# Side-chain changes in a minibinder against a Lentisphaerota SLT domain protein

The target was a transglycosylase SLT domain-containing protein from Lentisphaerota, and the sequence used may represent a single domain of it.

Target sequence: MFVAMLLTGAAVSVAVYHEEIRDSFVDQNKYHRQIARTAAKYGVDSRLIKALIFRESRFDPNARGRFGEIGLMQIIPASAVEDWARYHGVKTPAPGLLYSPSLNIEIGTWYLAKALTRWRRYRHGIELALCQYNAGESRAVKWKPKTYEAPVLDNITIQSTRSYVETIMKKYREFCENSTLNKGLNNDKK

The starting design was a 63-residue minibinder: MKKRYRVTVERPPGEKPTPAEREIGPGNTATVVAKTKEAALARAKELFEDLPYPPKKITVEEE

Structure prediction before any mutation:
């Protein structure tokens, strides 16, 4: 599928088309076992974990972020890893081991689960948890709605965080819809 | 009763340093908690066998 180039509207259309083509080459089932195990351990929907991994690294276990983020879930060694280690009564792993898909998903999902628990009373608690994952708890607190039922997206004052949340929620809904649509197909039931 | 085990992850001989080793120096240890050495080894393998440069050897030793 190709998009004709026009002024600003054409640039946006090309960006969306390019992203859709790139996304079609991502093996979104690559770490299925690690995700399922960790989802069960921490009580997090595996489809949400997949959506987060997709946005953070596109399932590239060697991904490296500009601010020192590592691997599939783009974890930060100095803070999230230390908190996780303390919680589980273990020593902080050597940073090179954080590229392990299994360890990375374990730590990242733990941190996501912690954020989901923090916001569990909110109708849009998933969006708040994603704000916390991306921008930190203090910013998520600033953006929380005044009522438990109110939406969150319009409160997010950092455009990159709003885009982050929108992209993950869109992908999460796509995974949820595909699971429903594929229940009649044998090759997706496992 | 659970115990703490030191995990050592030995990389293959002659393999290039990982990006993290190049940036932050070499390190190949972690800790797991398990009831037995066998369970600790199984946990360590679960965590580290899928490294991008698969390890030559994974060992555990009670702390």

The site on the target centred on a stretch of loop and helix from H88 to E106. It also took in helical residues Q34, R37 and K41 and loop residues P61, N62, R64, I70 and P77. Each variant was made from the running best and compared with it. All structures, and all gains or losses in binding, were computed rather than measured.

## 1. R4L/L51S

As far as predicted binding went, R4L/L51S was strongly detrimental. Binder R4, on the first strand, had only grazed target G89, whereas binder L51, in the loop after the second helix, had packed against target L97 and S100. The variant could not be placed on the target with confidence. Replacing a packed leucine with a small polar serine seemed the likelier cause, but the pair did not separate the two effects. The starting design was retained.

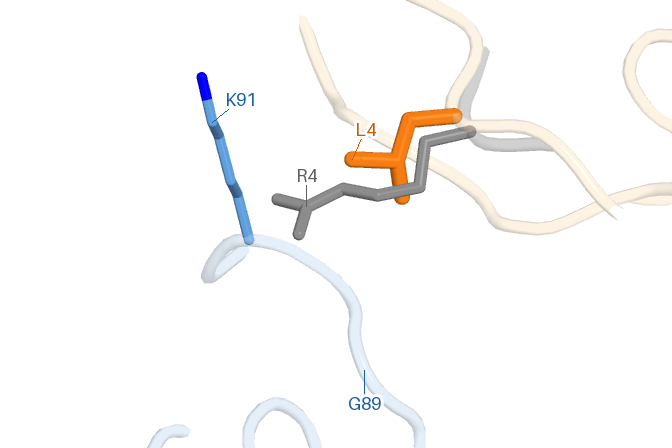
R4L is shown near target G89 and K91, with the variant laid onto the earlier pose; in the close-ups, the old side chain is gray, the new one orange and target residues blue. The close-ups each come from a single predicted structure, whose polar contacts are dashed; the discussion ignores those that don't recur across predictions.

## 2. N28I/R43K

Were the binder to take on N28I/R43K, the expected result would be a large loss of binding. Binder N28, in a loop, had lain at the fringe of target A94 and L97. Binder R43, on the second helix, had formed a salt bridge with target E106 while sitting near the like-charged target K41. No reliable pose emerged for the variant, and it was dropped. Lysine keeps the charge but lacks arginine's broad hydrogen-bonding group, which may have mattered, although N28I could also have been responsible.

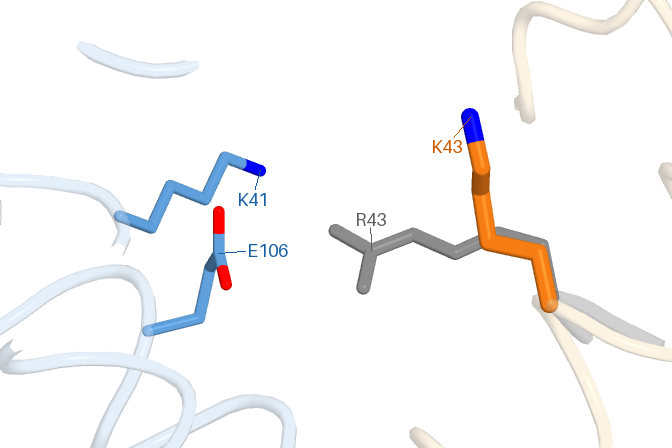
R43K is shown with target K41 and E106, the variant laid onto the earlier pose.

## 3. Y53K/E63A

Against the target, the Y53K/E63A variant was predicted to perform far better than the running best. Binder loop position 53 made no steady target contact as either tyrosine or lysine. The binder's C-terminal E63 had brushed target K91, and alanine there had no lasting contact. Elsewhere, binder A20 lost its packing on target Y99. These contacts did not explain the gain, and neither change could be credited alone. Both were carried forward.

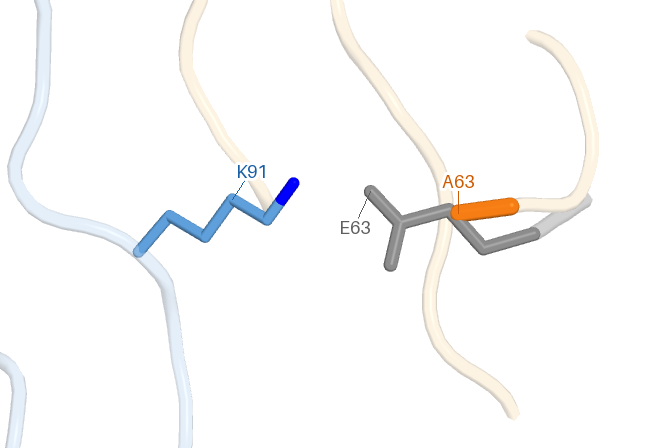
E63A is shown with target K91.

## 4. L51A

Modelled with the target, the L51A variant appeared to be a much weaker binder. In the running best, binder L51 packed against target L97, Y99 and S100; with alanine, the binding pose became uncertain. This single change suggested that the leucine's nonpolar bulk was needed to fill that patch, in line with the earlier variant containing L51S. Leucine was kept.

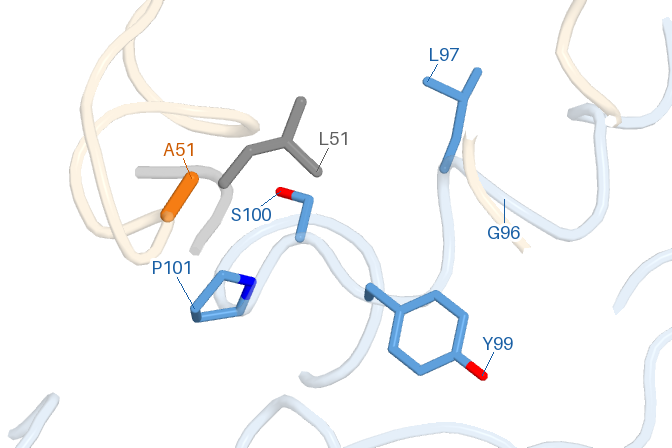
L51A is shown with target G96, L97, Y99, S100 and P101.

## 5. E46Y

In essence, E46Y pushed predicted binding sharply downward. Binder E46, on the second helix, had packed against target R37, formed a salt bridge with it, and made a backbone hydrogen bond to target S102. The tyrosine variant had no dependable pose and was set aside. A bulky, neutral ring cannot supply the charge pairing, which probably contributed to the loss.

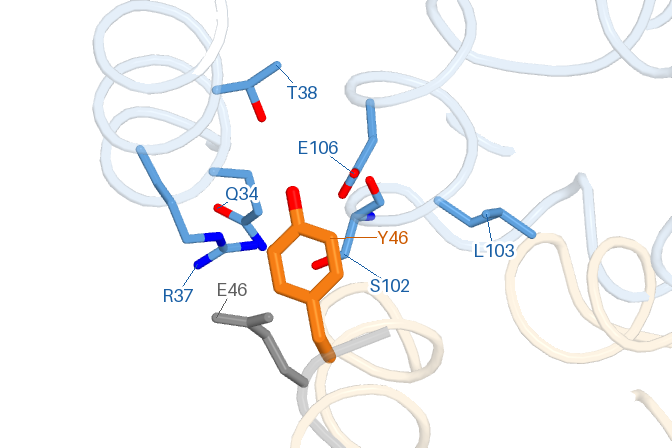
E46Y is shown with target Q34, R37, T38, S102, L103 and E106, the variant laid onto the earlier pose.

## 6. E46D

Predicted binding after E46D deteriorated greatly. Aspartate preserved the negative charge with which binder E46 had engaged target R37, yet the complex could no longer be modelled confidently. Because aspartate is one methylene shorter, the result suggested that reach mattered as well as charge, both for the salt bridge and for packing along the arginine. Glutamate was retained.

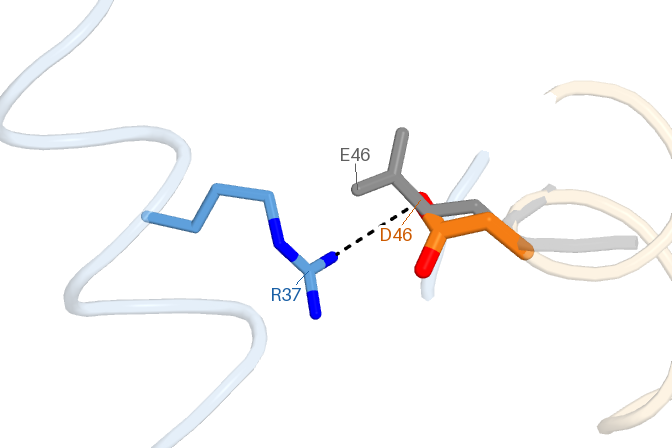
E46D is shown with target R37.

## 7. R22A

For computed binding, R22A was highly detrimental. Binder R22, on the first helix, had made no steady contact with the target, but the alanine variant lacked a trustworthy pose. The interface contacts offered no explanation; an effect on the binder's own structure was one possibility. The change was not kept.

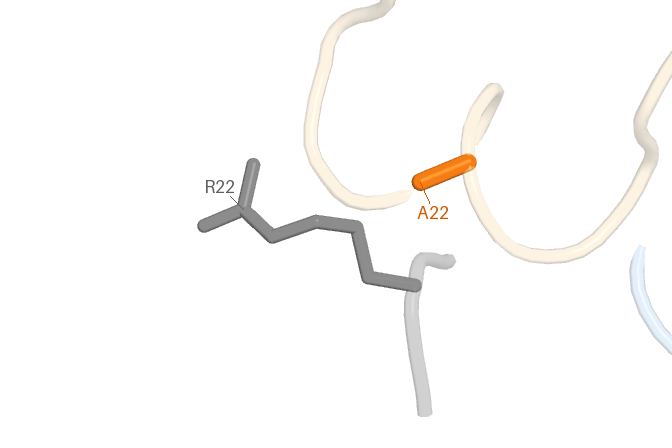
R22A is shown, with no target residue close enough to be drawn.

## 8. I24K

Introducing I24K would be expected to reduce binding. Binder I24, on the first helix, had packed against target I70 and P95, while lysine held no steady contact with the target. A flexible, charged side chain was probably a poor match for this nonpolar surface. The running best was unchanged.

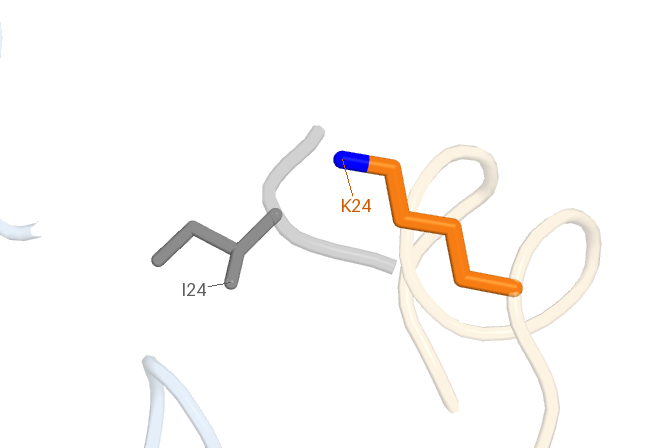
I24K is shown with the old binder laid onto the new pose and no target residue close enough to be drawn.

## 9. I24Y

The I24Y variant performed better than the running best in the predictions. Tyrosine at binder position 24 kept isoleucine's packing on target I70 and P95 and also reached target P77. Binder A20 regained contact with target Y99, while binder L51 lost it. Aromatic rings pack well against proline, and wider coverage of this nonpolar patch plausibly accounted for the gain. I24Y was carried forward.

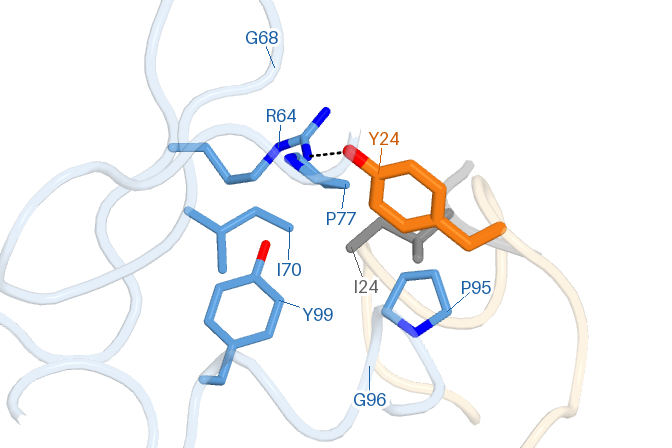
I24Y is shown with target R64, G68, I70, P77, P95, G96 and Y99.

## 10. A20E/E46L

In the modelled complex, the A20E/E46L variant seemed a far weaker binder. Binder A20, on the first helix, had packed on target Y99, and binder E46 had engaged target R37 and S102. The variant's position on the target was unresolved. Leucine removed the charge that paired with R37, and glutamate at position 20 may have crowded a close-fitting spot. Their shares of the loss were unknown, and neither was kept.

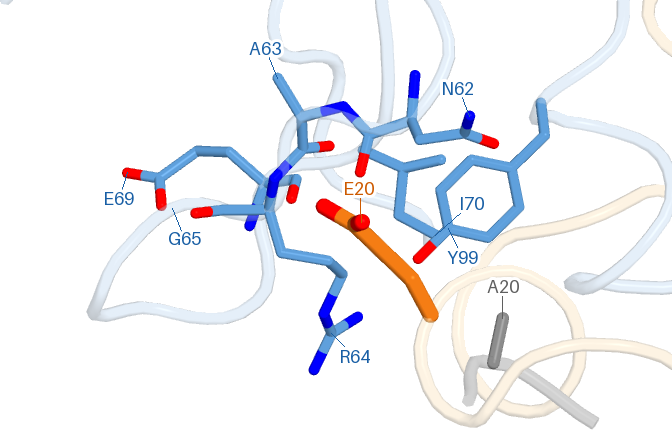
A20E is shown with target N62, A63, R64, G65, E69, I70 and Y99, the variant laid onto the earlier pose.

## 11. E23K/L47I

Overall, E23K/L47I drove computed binding steeply downward. Binder E23, on the first helix, had formed a salt bridge with target R64. Binder L47, on the second, had packed on target S102 and L103 and made a backbone hydrogen bond to target S100. No convincing pose was obtained, and the pair was discarded. Charge reversal beside R64 could have caused repulsion, and the beta-branched isoleucine could have disturbed the helix or its packing, but neither was tested alone.

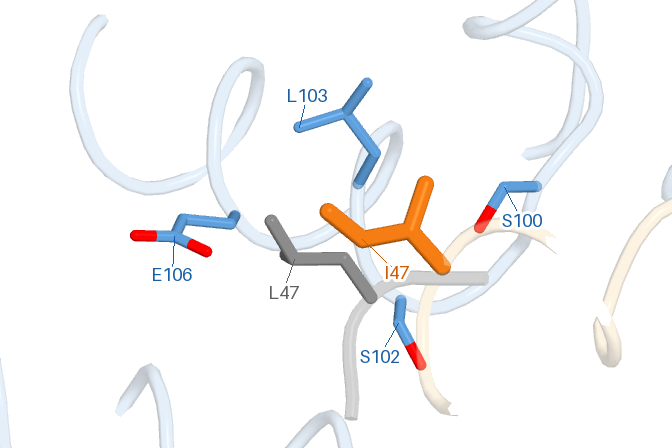
L47I is shown with target S100, S102, L103 and E106.

## 12. A20G/E46R

Modelled binding after A20G/E46R deteriorated severely. Glycine at binder position 20 lost alanine's packing on target Y99. Arginine at binder position 46 still packed on target R37 and kept the backbone hydrogen bond to target S102, but the salt bridge gave way to neighbouring positive charges. Repulsion there would fit the other results at position 46, though the lost methyl group and glycine's flexibility may also have contributed. The running best stood.

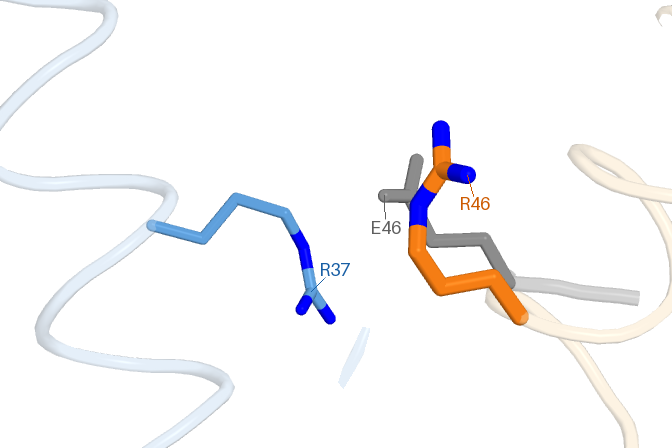
E46R is shown with target R37.

## 13. T29E

With respect to predicted binding, T29E was roughly neutral. Binder T29, on the second strand, formed a backbone-to-backbone hydrogen bond with target A94, and glutamate preserved it. The contact involved only main-chain atoms, which likely explained the tolerance. The change was not carried forward.

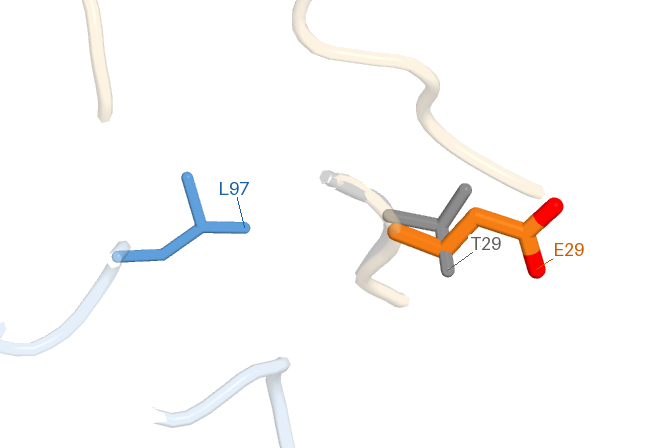
T29E is shown with target L97.

## 14. K53P

If the binder took on K53P, the expected result would be an improvement in binding. Neither lysine nor proline at binder position 53 contacted the target steadily, but nearby binder L51 recovered its packing on target Y99. Proline restricts backbone motion and may have held this loop in a shape suited to the site, an indirect effect that the contacts alone could not establish. K53P joined the running best.

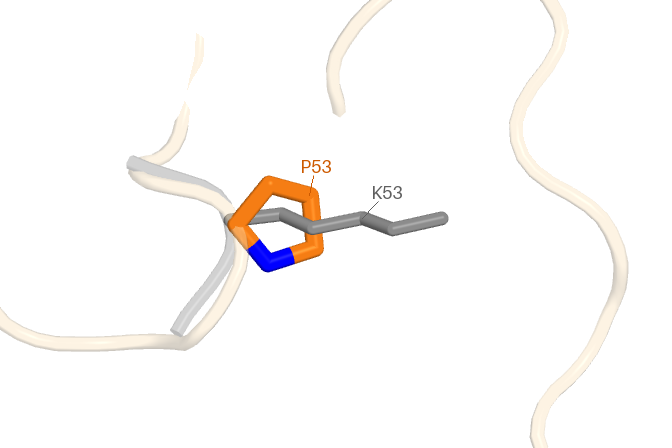
K53P is shown, with no target residue close enough to be drawn.

## 15. Y24F/N28Y

Against the target, the Y24F/N28Y variant was computed to perform about on par with the running best. Binder Y24 had packed on target P77 and P95, whereas phenylalanine packed on I70 and P95. Binder N28 had only skimmed target A94 and L97, whereas tyrosine packed on G96 and L97. Binder D50 gained packing on target S102, and binder P52 lost it on target N62. The tyrosine hydroxyl at position 24 appeared dispensable in this combination, although opposing effects may have cancelled. Neither change was adopted.

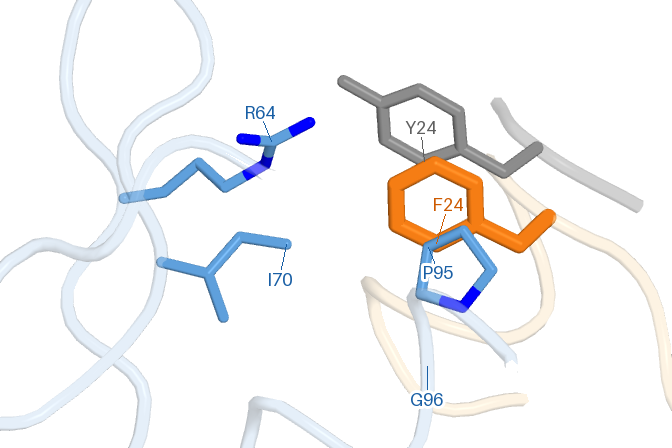
Y24F is shown with target R64, I70, P95 and G96, the old binder laid onto the new pose.

## 16. E21R

The E21R variant, modelled with the target, was seemingly a much weaker binder. Binder E21, on the first helix, had packed against target G96; arginine lost that contact and made only a glancing one with target N62. The longer, oppositely charged side chain may not have fitted against G96, although no salt bridge had been lost to explain so large a drop. The change was not kept.

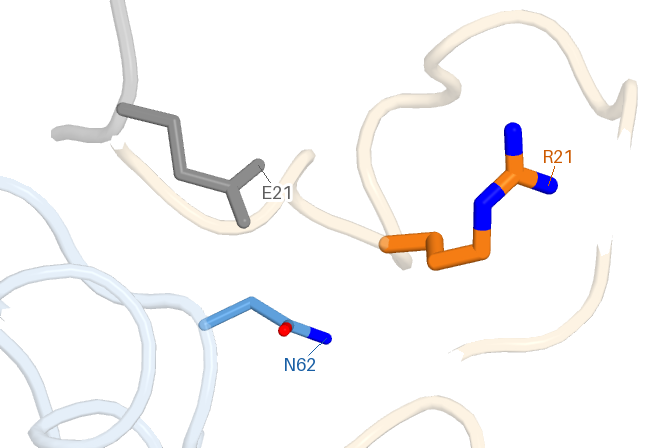
E21R is shown with target N62, the old binder laid onto the new pose.

## The best design

The best design was the variant from section 14, which differed from the start by I24Y/Y53P/E63A. It was predicted to bind far better than the starting design, with a confidently modelled interface.

Final sequence: MKKRYRVTVERPPGEKPTPAEREYGPGNTATVVAKTKEAALARAKELFEDLPPPPKKITVEEA

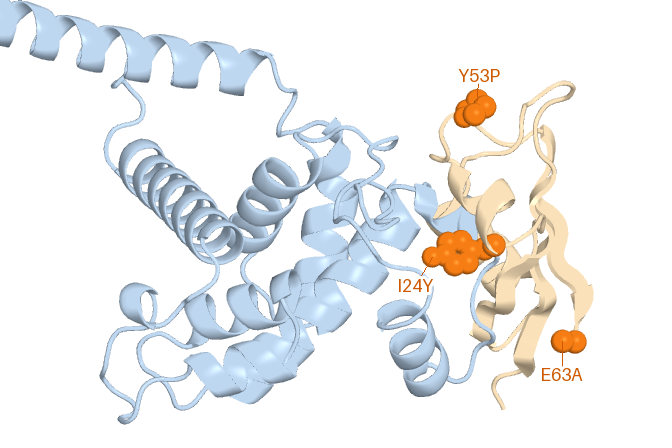
The whole final complex is shown with the target in pale blue, the binder in pale orange and the side chains that differ from the start as orange spheres.

## What the predictions favored

The predictions favored nonpolar packing across the middle of the site. The best-supported choices were leucine at binder position 51, against target L97, Y99 and S100, and an aromatic ring at binder position 24, against target P95 and its neighbours P77 or I70. Binder V9, L47 and F48 also covered target L97 and L103, and the small binder A20 fitted against target I70, P95 and Y99, though none of these was changed alone.

Around this patch, the models favored acidic side chains facing the target's arginines, above all a glutamate at binder position 46 for target R37. The pairings of binder E23 with target R64 and binder R43 with target E106 had weaker support, coming only from double changes. Binder D50, never varied, hydrogen-bonded to target Q34, S100 and S102. Position 29 bound through its backbone and tolerated glutamate, while proline at position 53 helped without steady contact of its own.

The predictions argued against shrinking binder L51, placing lysine at position 24, shortening, neutralizing or reversing E46, and replacing E21 with arginine. They also favored keeping binder R22, a caution against assuming that a residue without target contacts is free to change.